A leucine followed directly by three arginines is the landmark of this binding site, a greasy side chain set against a patch of positive charge. It belongs to a HEAT repeat domain-containing protein from a Gammaproteobacteria bacterium, the target of a 71-residue minibinder. All structures and binding effects here are computed predictions, not experimental findings.

The target sequence is: MRYLSITIFLTVTSLWAVPAFPADGDVIDLLQGYEWQLPEEKLRLIGPDVYKPLLAIADDEQQVNFIRARAALALTIFPNDEVLEYFEREITLGKDSLRRRQLVQDFCTAFLQRNPAKVESMLIPLLKEPDARLRSNAARCLQEVDSDESKKALTSYGATISETWEARAAGFKPELKM

The binder starts as: MEEDKEYLKRLFERYLKEHPEVDDEEEALDILEDFILRNLGSGGSEEDQERFFNDNKPFFLSIFNKIRKKQ

Predicted complex (target, then binder):
């Protein structure tokens, strides 16, 4: 019985590679091309575990940077705890750059409705960063968090803004005084 | 970098024409940052991407203002 069961599983396991096992190469193909748009439906059709090769691609320092960035966007389709940990790590440890600013926007898109408390805790500290576009990206997201803590943080941040463009980008009213 | 700039110009112009709700310079710059990050194969480092953005910001803003018919 035990040996027969093991043999059957090994035979069935050799067939498992065909129907629903995503490979990194197959996922990378979905991240290629000119004028690329996120192929959400195709990624979902592979299955919910596709976030695993997407994480591997996004974390691969040997991978072409725009493919890594496309993988990071694709992770927003699967807002689970491991994907949450990816965004938290990369936003916290990231350098001021286009990437960090874009990760904040992607993080907001993926997690604002699902976990507003986590969005709040991650983005409030960013309101004091030296990168003005990072500050305003974080603030624009925080405008959508319905909490006293976010409102208080935004009020304090708004009082520090010296440039009209930053107030607009942060989602304050058009007539905001600096 | 010239081929990358022409490719991005095409993407940027198309997006702005398809998305008239983008009517603020800072929103347009957010779109440019996304396009640099996800559509350019040149330059590998975050520093190279940031330099490209800063060097070309005036060029892309002039395109935005022309499409939106602003001064």
């Amino acid at each position: 019985m035990r040996y027969l069961s093991i043999t059957i599983f090994l035979t069935v396991t050799s067939l498992w590679a065909v129907p629903a096992f995503p490979a990194d190469g197959d996922v990378i193909d979905l991240l290629q091309g000119y004028e690329w748009q996120l192929p959400e439906e195709k990624l979902r059709l592979i299955g919910p575990d596709v976030y695993k090769p997407l994480l591997a691609i996004a974390d691969d320092e040997q991978q072409v940077n725009f493919i890594r960035a496309r993988a990071a966007l694709a992770l927003t389709i699967f807002p689970n705890d491991e994907v949450l940990e990816y965004f938290e790590r990369e936003i916290t440890l990231g350098k001021d750059s286009l990437r960090r600013r874009q990760l904040v926007q992607d993080f907001c898109t993926a997690f604002l409705q699902r976990n507003p408390a986590k969005v709040e805790s991650m983005l409030i500290p960013l309101l004091k960063e030296p990168d003005a576009r990072l500050r305003s990206n974080a603030a624009r997201c925080l405008q959508e968090v319905d909490s006293d803590e976010s409102k208080k943080a935004l009020t304090s941040y708004g009082a520090t803004i010296s440039e009209t463009w930053e107030a607009r980008a942060a989602g304050f009213k058009p007539e905001l005084k600096m | 970098m010239e081929e990358d700039k022409e490719y991005l110009k095409r993407l940027f112009e198309r997006y702005l024409k398809e998305h008239p709700e983008v009517d603020d310079e800072e929103e347009a710059l957010d779109i440019l940052e996304d396009f640099i990050l996800r559509n350019l194969g040149s330059g590998g480092s975050e520093e190279d991407q940031e330099r490209f953005f800063n060097d070309n910001k005036p060029f892309f803003l002039s395109i935005f203002n022309k499409i939106r018919k602003k001064q």

The binder's second helix lies across that leucine, L98, and the target's R101 and R133. Its first helix meets the target's Y34 and E35, and its third approaches L98 and R99. Each step mutates the binder and is compared with the parent, the best design up to that point.

Does R38S+L40A+E47D improve binding to the target? No, it is predicted to make binding much worse. In the parent, R38 on the second helix rests against the target's A69, R70 and L73 and forms a salt bridge with D106. Serine is too short to do the same, which may be the main cost, though the loop's L40 and the third helix's E47 also shrink. The variant has no reliable pose to inspect.

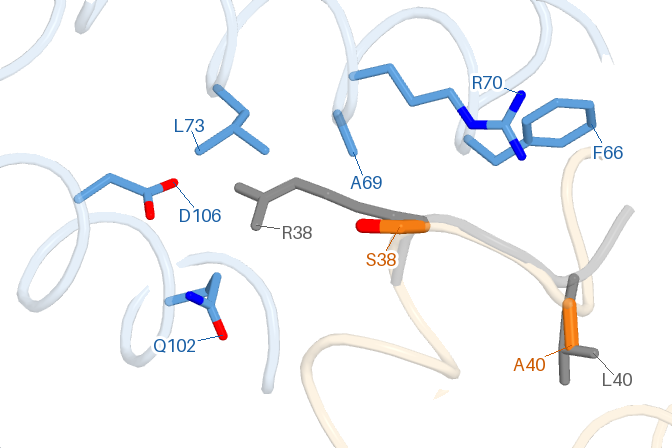
R38S and L40A are laid onto the parent's pose near the target's F66, A69, R70, L73 and D106, with old side chains gray, new ones orange and target residues blue. Throughout, dashed lines are the polar contacts of just the one model drawn; a bond that most other predictions lack is treated as absent in the text.

Could E33K+L40E+E50N boost affinity? No, it likely reduces it. The binder's E33 pairs with the target's R101 and R133, whereas lysine brings a positive charge up to R101. On the third helix, N50 gives up the glutamate's hold on the target's L98 and R101. The pose shifts, and new contacts from the binder's E40 to the target's Y34 and F66 apparently fail to compensate.

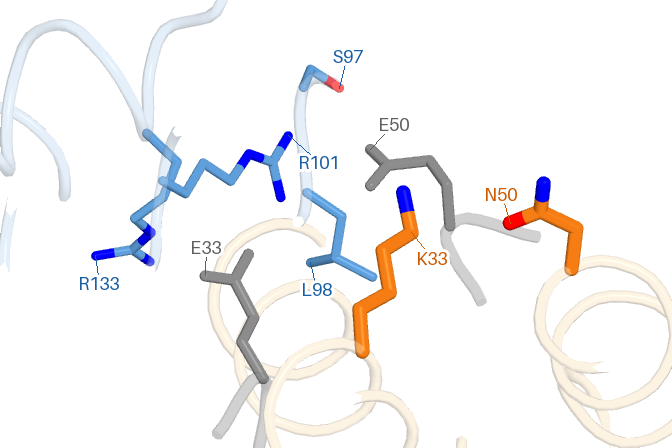
E33K and E50N are shown with the target's L98, R101 and R133.

Does R38N+N39E+S45Y reduce binding? Yes, the prediction is a steep drop, with no dependable pose. Binder position 38 again loses its long side chain, while the following loop loses N39, a hydrogen-bond partner of the target's R70, and gains a bulky tyrosine near the target's N65. Any of these could contribute.

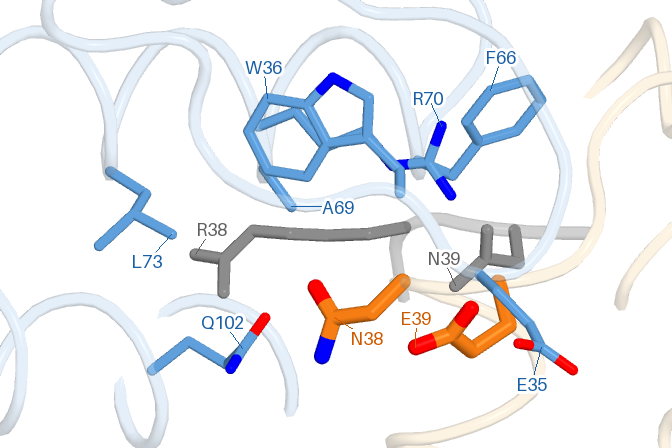
R38N and N39E are shown with the target's F66, A69, R70 and L73.

Would L40M+E47K+F53M hurt how this binder sticks? Yes, it's predicted to hurt badly. M40 only grazes the target's F66, as leucine does, so the likelier trouble is on the third helix. There K47 forfeits a salt bridge with the target's K95, and M53 fails to keep phenylalanine's packing against the target's L98 and R133.

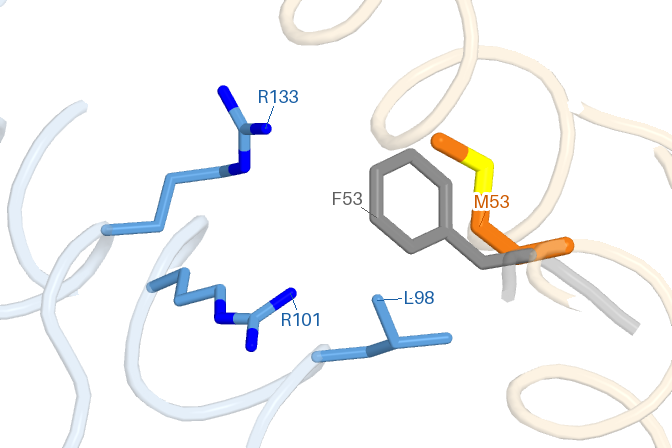
F53M is shown with the target's L98, R101 and R133.

Should R14Y+E47A+F53M be considered a gain-of-binding variant? No, it loses a lot of predicted binding. The first helix gives up R14's salt bridge with the target's E35, none of the new side chains finds a steady partner, and the pose moves. This step and the previous one both replace the binder's E47 and F53, so their effects can't be separated.

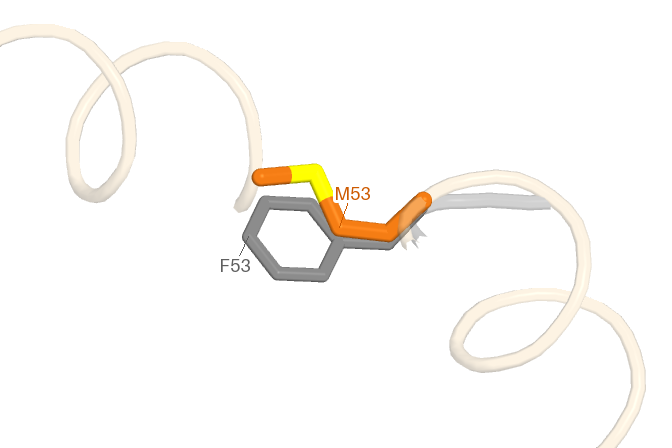
F53M is shown with the parent laid onto the new pose and no target residue close enough to draw.

Does Y7I+L11Y+R38V improve binding? No, modelled binding gets worse. On the first helix, I7 still touches the target's Y34 but loses a hydrogen bond to the E35 backbone, while Y11 takes over packing against E35. In a shifted pose, the binder's V38 keeps only a backbone hydrogen bond to the target's R70. Valine seems too short to cover A69 and L73.

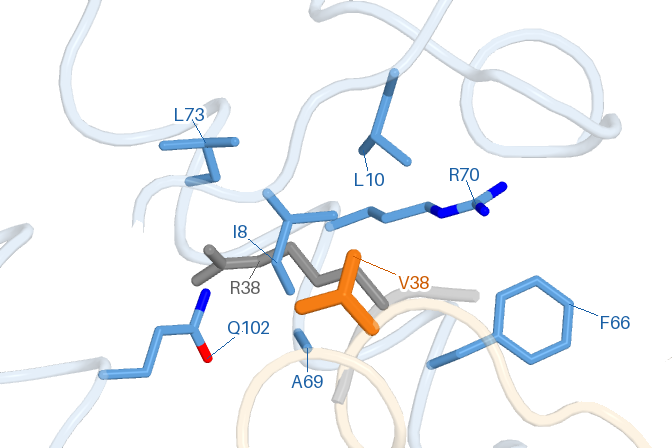
R38V is shown with the target's A69, R70, L73 and Q102.

Could G41P boost affinity? No, it likely lowers it. Glycine and proline both merely brush the target's F66 from this loop, so the local contacts explain little. Proline restricts the backbone, which may be why the pose shifts and the binder's E26 loses its salt bridge with the target's R133.

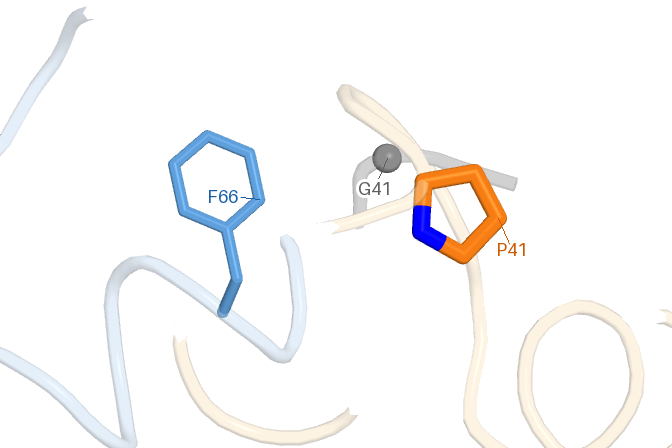
G41P is shown with the target's F66.

Does D30S reduce binding? No, it is predicted to increase it. This second-helix position trades a salt bridge with the target's R133 for a hydrogen bond, and the binder resettles with its E21 against the target's R168. Similar shifts appear in losing variants, so the contacts don't fully explain the gain. D30S becomes the parent.

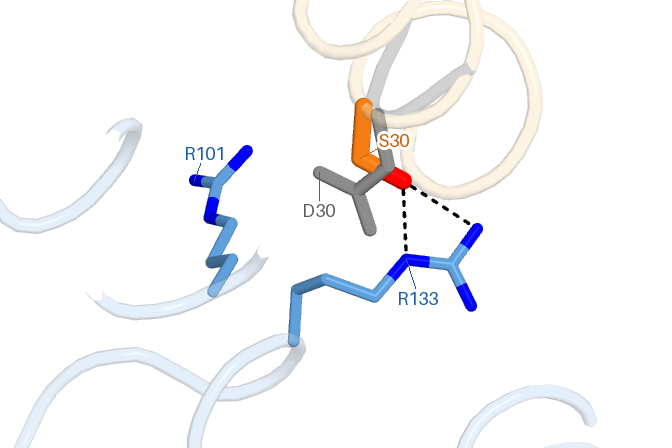
D30S is shown near the target's R101 and R133, with the parent laid onto the new pose.

Would D34Y+L37A+E46Y hurt how the binder sticks? Yes, it's expected to hurt a great deal. On the second helix, L37 lies against the target's A69, L98 and Q102, and alanine keeps only Q102. The new tyrosines do find surface, position 34 on the target's L73 and position 46 around N65 and R99, but the pose shifts. Added bulk on the flanks seems a poor substitute for the central leucine.

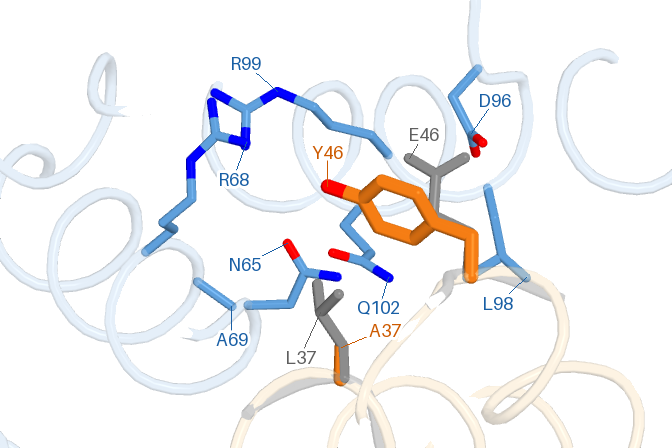
E46Y and L37A are shown near the target's N65, A69, L98, R99 and Q102, with the parent laid onto the new pose.

Should E26K+E33Q+E46N count as a gain-of-binding variant? Yes, it gains predicted binding. K26, on the second helix, swaps packing on the target's W165 for a salt bridge with E163. Q33 stays against the target's L98 and holds R101 by a hydrogen bond instead of a salt bridge. On the third helix, N46 removes a negative charge beside the target's D96 and hydrogen-bonds to N65.

Better charge matching at the acidic edges of the site is a plausible reason, though no mutation can take the credit alone. All three carry forward.

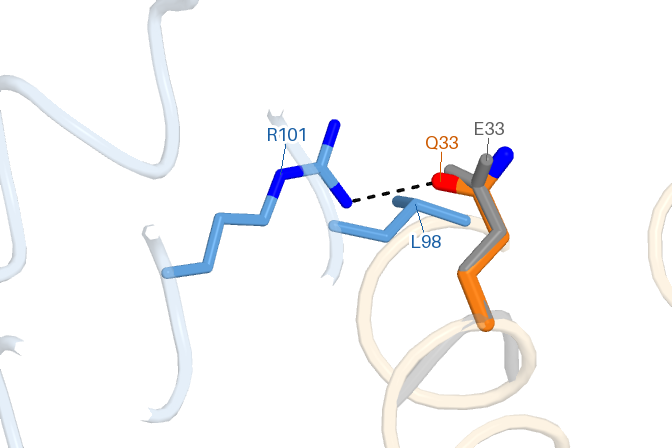
E33Q is shown with the target's L98 and R101.

Does D34I improve binding? No, it makes predicted binding worse. In this parent, the binder's D34 forms a salt bridge with the target's R133. Isoleucine instead nestles against L98, R101 and Q102. With the binder's positions 30 and 33 now neutral, the aspartate's charge is probably worth more than extra packing.

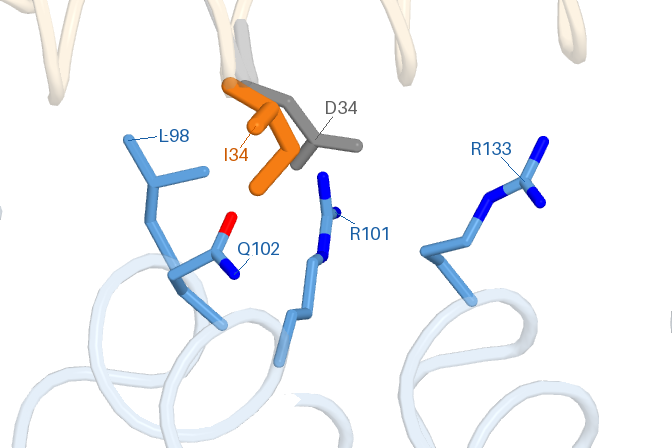
D34I is shown with the target's L98, R101, Q102 and R133.

Could S30D boost affinity? No, binding likely stays level. The restored aspartate trades serine's hydrogen bond to the target's R133 for a salt bridge with R101, while the binder's K26 loses its pairing with the target's E163. These changes may cancel, and serine's earlier advantage seems to depend on its surroundings. The parent keeps S30.

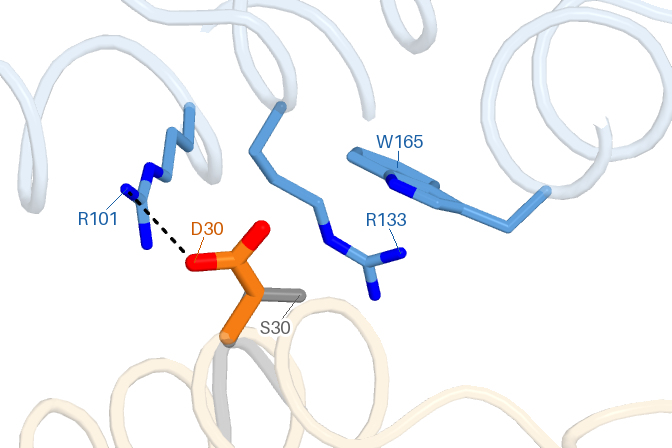
S30D is shown with the target's R101, R133 and W165.

Does D24Y+L37Y+G43T reduce binding? Yes, sharply, in the prediction. In the loops, Y24 keeps aspartate's contact with the target's W165 while removing a like charge near E163, and T43 just skims the target's V64. The binder's Y37 spreads toward the target's N65, L98 and R99. The pose shifts and hydrogen bonds to the target's R133 and R70 disappear, perhaps because the larger ring displaces the helix.

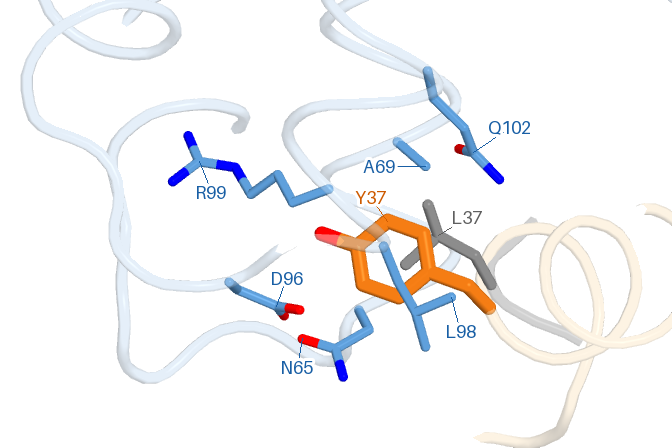
L37Y is shown with the target's N65, A69, L98, R99 and Q102.

Would I31K+Q33E+Q49F hurt how the binder sticks? Yes, it's predicted to hurt severely, leaving no trustworthy pose. K31 puts a positive charge near the target's R133, and F49 on the third helix cannot make glutamine's side-chain hydrogen bond to the target's N65. Q33E only restores a residue that earlier parents carry, so the other mutations are the likelier causes.

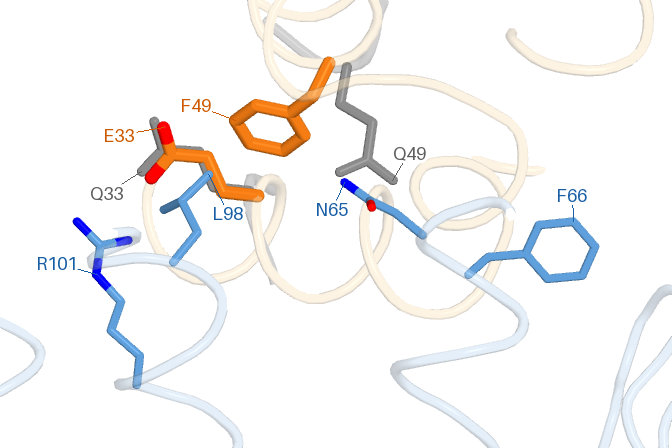
Q33E and Q49F are laid onto the parent's pose near the target's N65, F66, L98 and R101.

Should E21K be considered a gain-of-binding variant? No, predicted binding is about neutral. This loop residue leans on the target's R168 and hydrogen-bonds to it through the binder's backbone. Lysine preserves both interactions, which probably explains why reversing the charge matters so little. E21 stays.

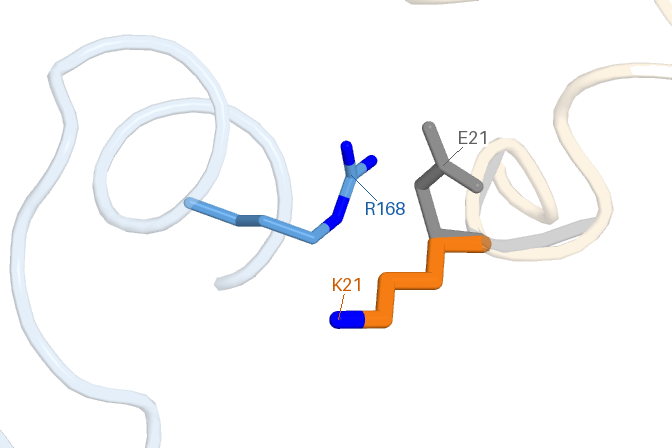
E21K is shown with the target's R168.

Does Y7H+R38M+G41P improve binding? Yes, according to the model. H7 keeps tyrosine's contacts with the target's Y34 and E35. M38 sacrifices the salt bridge with the target's D106 but lies along A69, R70 and L73, keeping the backbone hydrogen bond to R70. Methionine offers arginine's kind of reach without a positive charge beside R70, which may suit this patch.

The binder's P41 now settles against the target's F66. Since G41P alone lowers predicted binding in the starting design, it either depends on context or is carried by its companions. The three together become the parent.

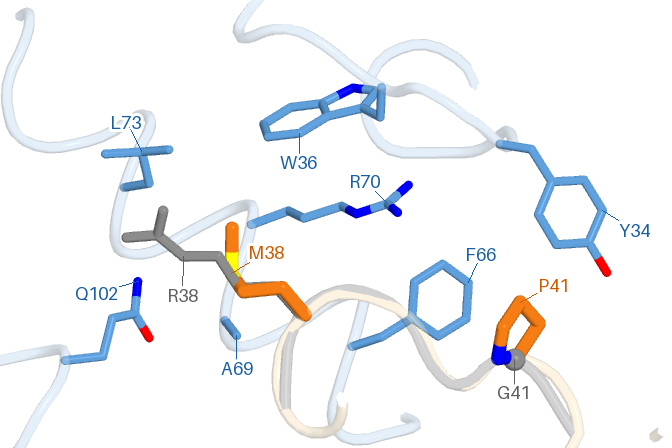
R38M and G41P are shown with the target's F66, A69, R70 and L73.

Could D4K+E27K+L37D boost affinity? No, it likely cuts it drastically, and no convincing pose emerges. The first helix loses D4, which hydrogen-bonds to the target's Y34. E27K reverses a charge paired with the target's R168, and L37D puts a carboxylate where leucine covers the target's A69 and Q102. Each is a plausible liability.

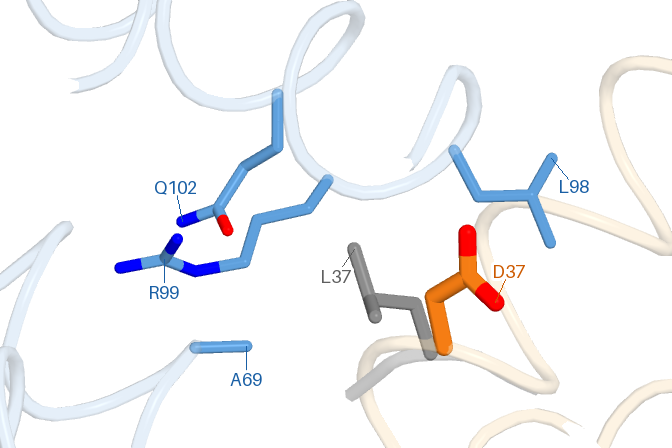
L37D is laid onto the parent's pose near the target's A69, L98, R99 and Q102.

Does L37Y by itself reduce binding? Yes, it is predicted to reduce it. Tyrosine keeps leucine's contacts with the target's A69 and Q102 and extends to N65, L98 and R99. The wider footprint doesn't explain the loss, though a rigid ring with a polar tip may simply fit less comfortably here. L37 stays.

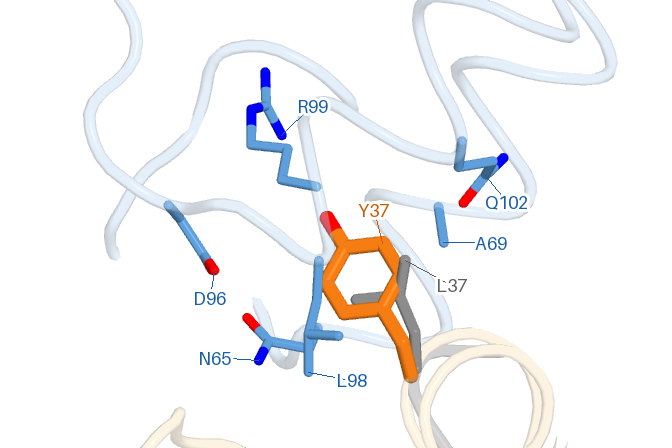
L37Y is shown with the target's N65, A69, L98, R99 and Q102.

The best design overall carries Y7H+E26K+D30S+E33Q+R38M+G41P+E46N. It has a confidently modelled interface and is predicted to bind far better than the starting design.

Its sequence is: MEEDKEHLKRLFERYLKEHPEVDDEKEALSILQDFILMNLPSGGSNEDQERFFNDNKPFFLSIFNKIRKKQ

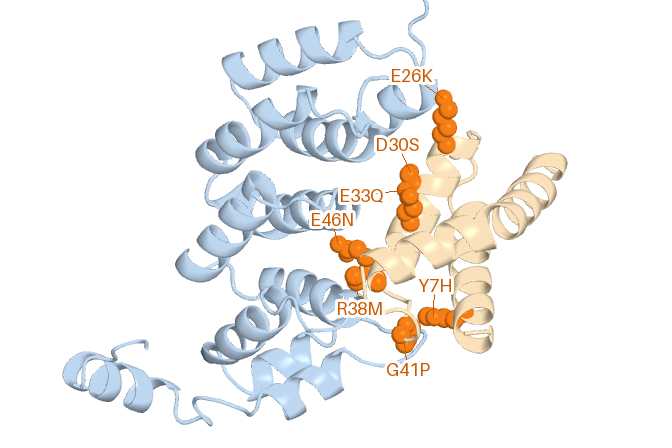
The final complex is shown with the target pale blue, the binder pale orange and the side chains that differ from the start as orange spheres.

So what does this target want? At the center, the predictions favor leucine at binder position 37, against the target's A69 and Q102, and a long, flexible side chain such as methionine or arginine at 38, along R70 and L73. Every tested replacement of L37 fares worse, as does every variant with a short residue at 38, though only L37Y is tested alone.

Facing the target's R101 and R133, the predictions favor aspartate at binder position 34, with polar partners at 30 and 33 that need not be charged. Around the edges, the best design offers K26 to the target's E163, E27 to R168, R10 and R14 to E35, and the amides N46 and Q49 to N65. Its H7 rests on the target's Y34 and its P41 on F66, though that proline succeeds only in combination.

The things to avoid, as far as these predictions go, are positive charges aimed at the target's arginine cluster, an acid next to its D96, and hydrophobic or bulky substitutions that add contact area at the expense of a salt bridge or a good fit.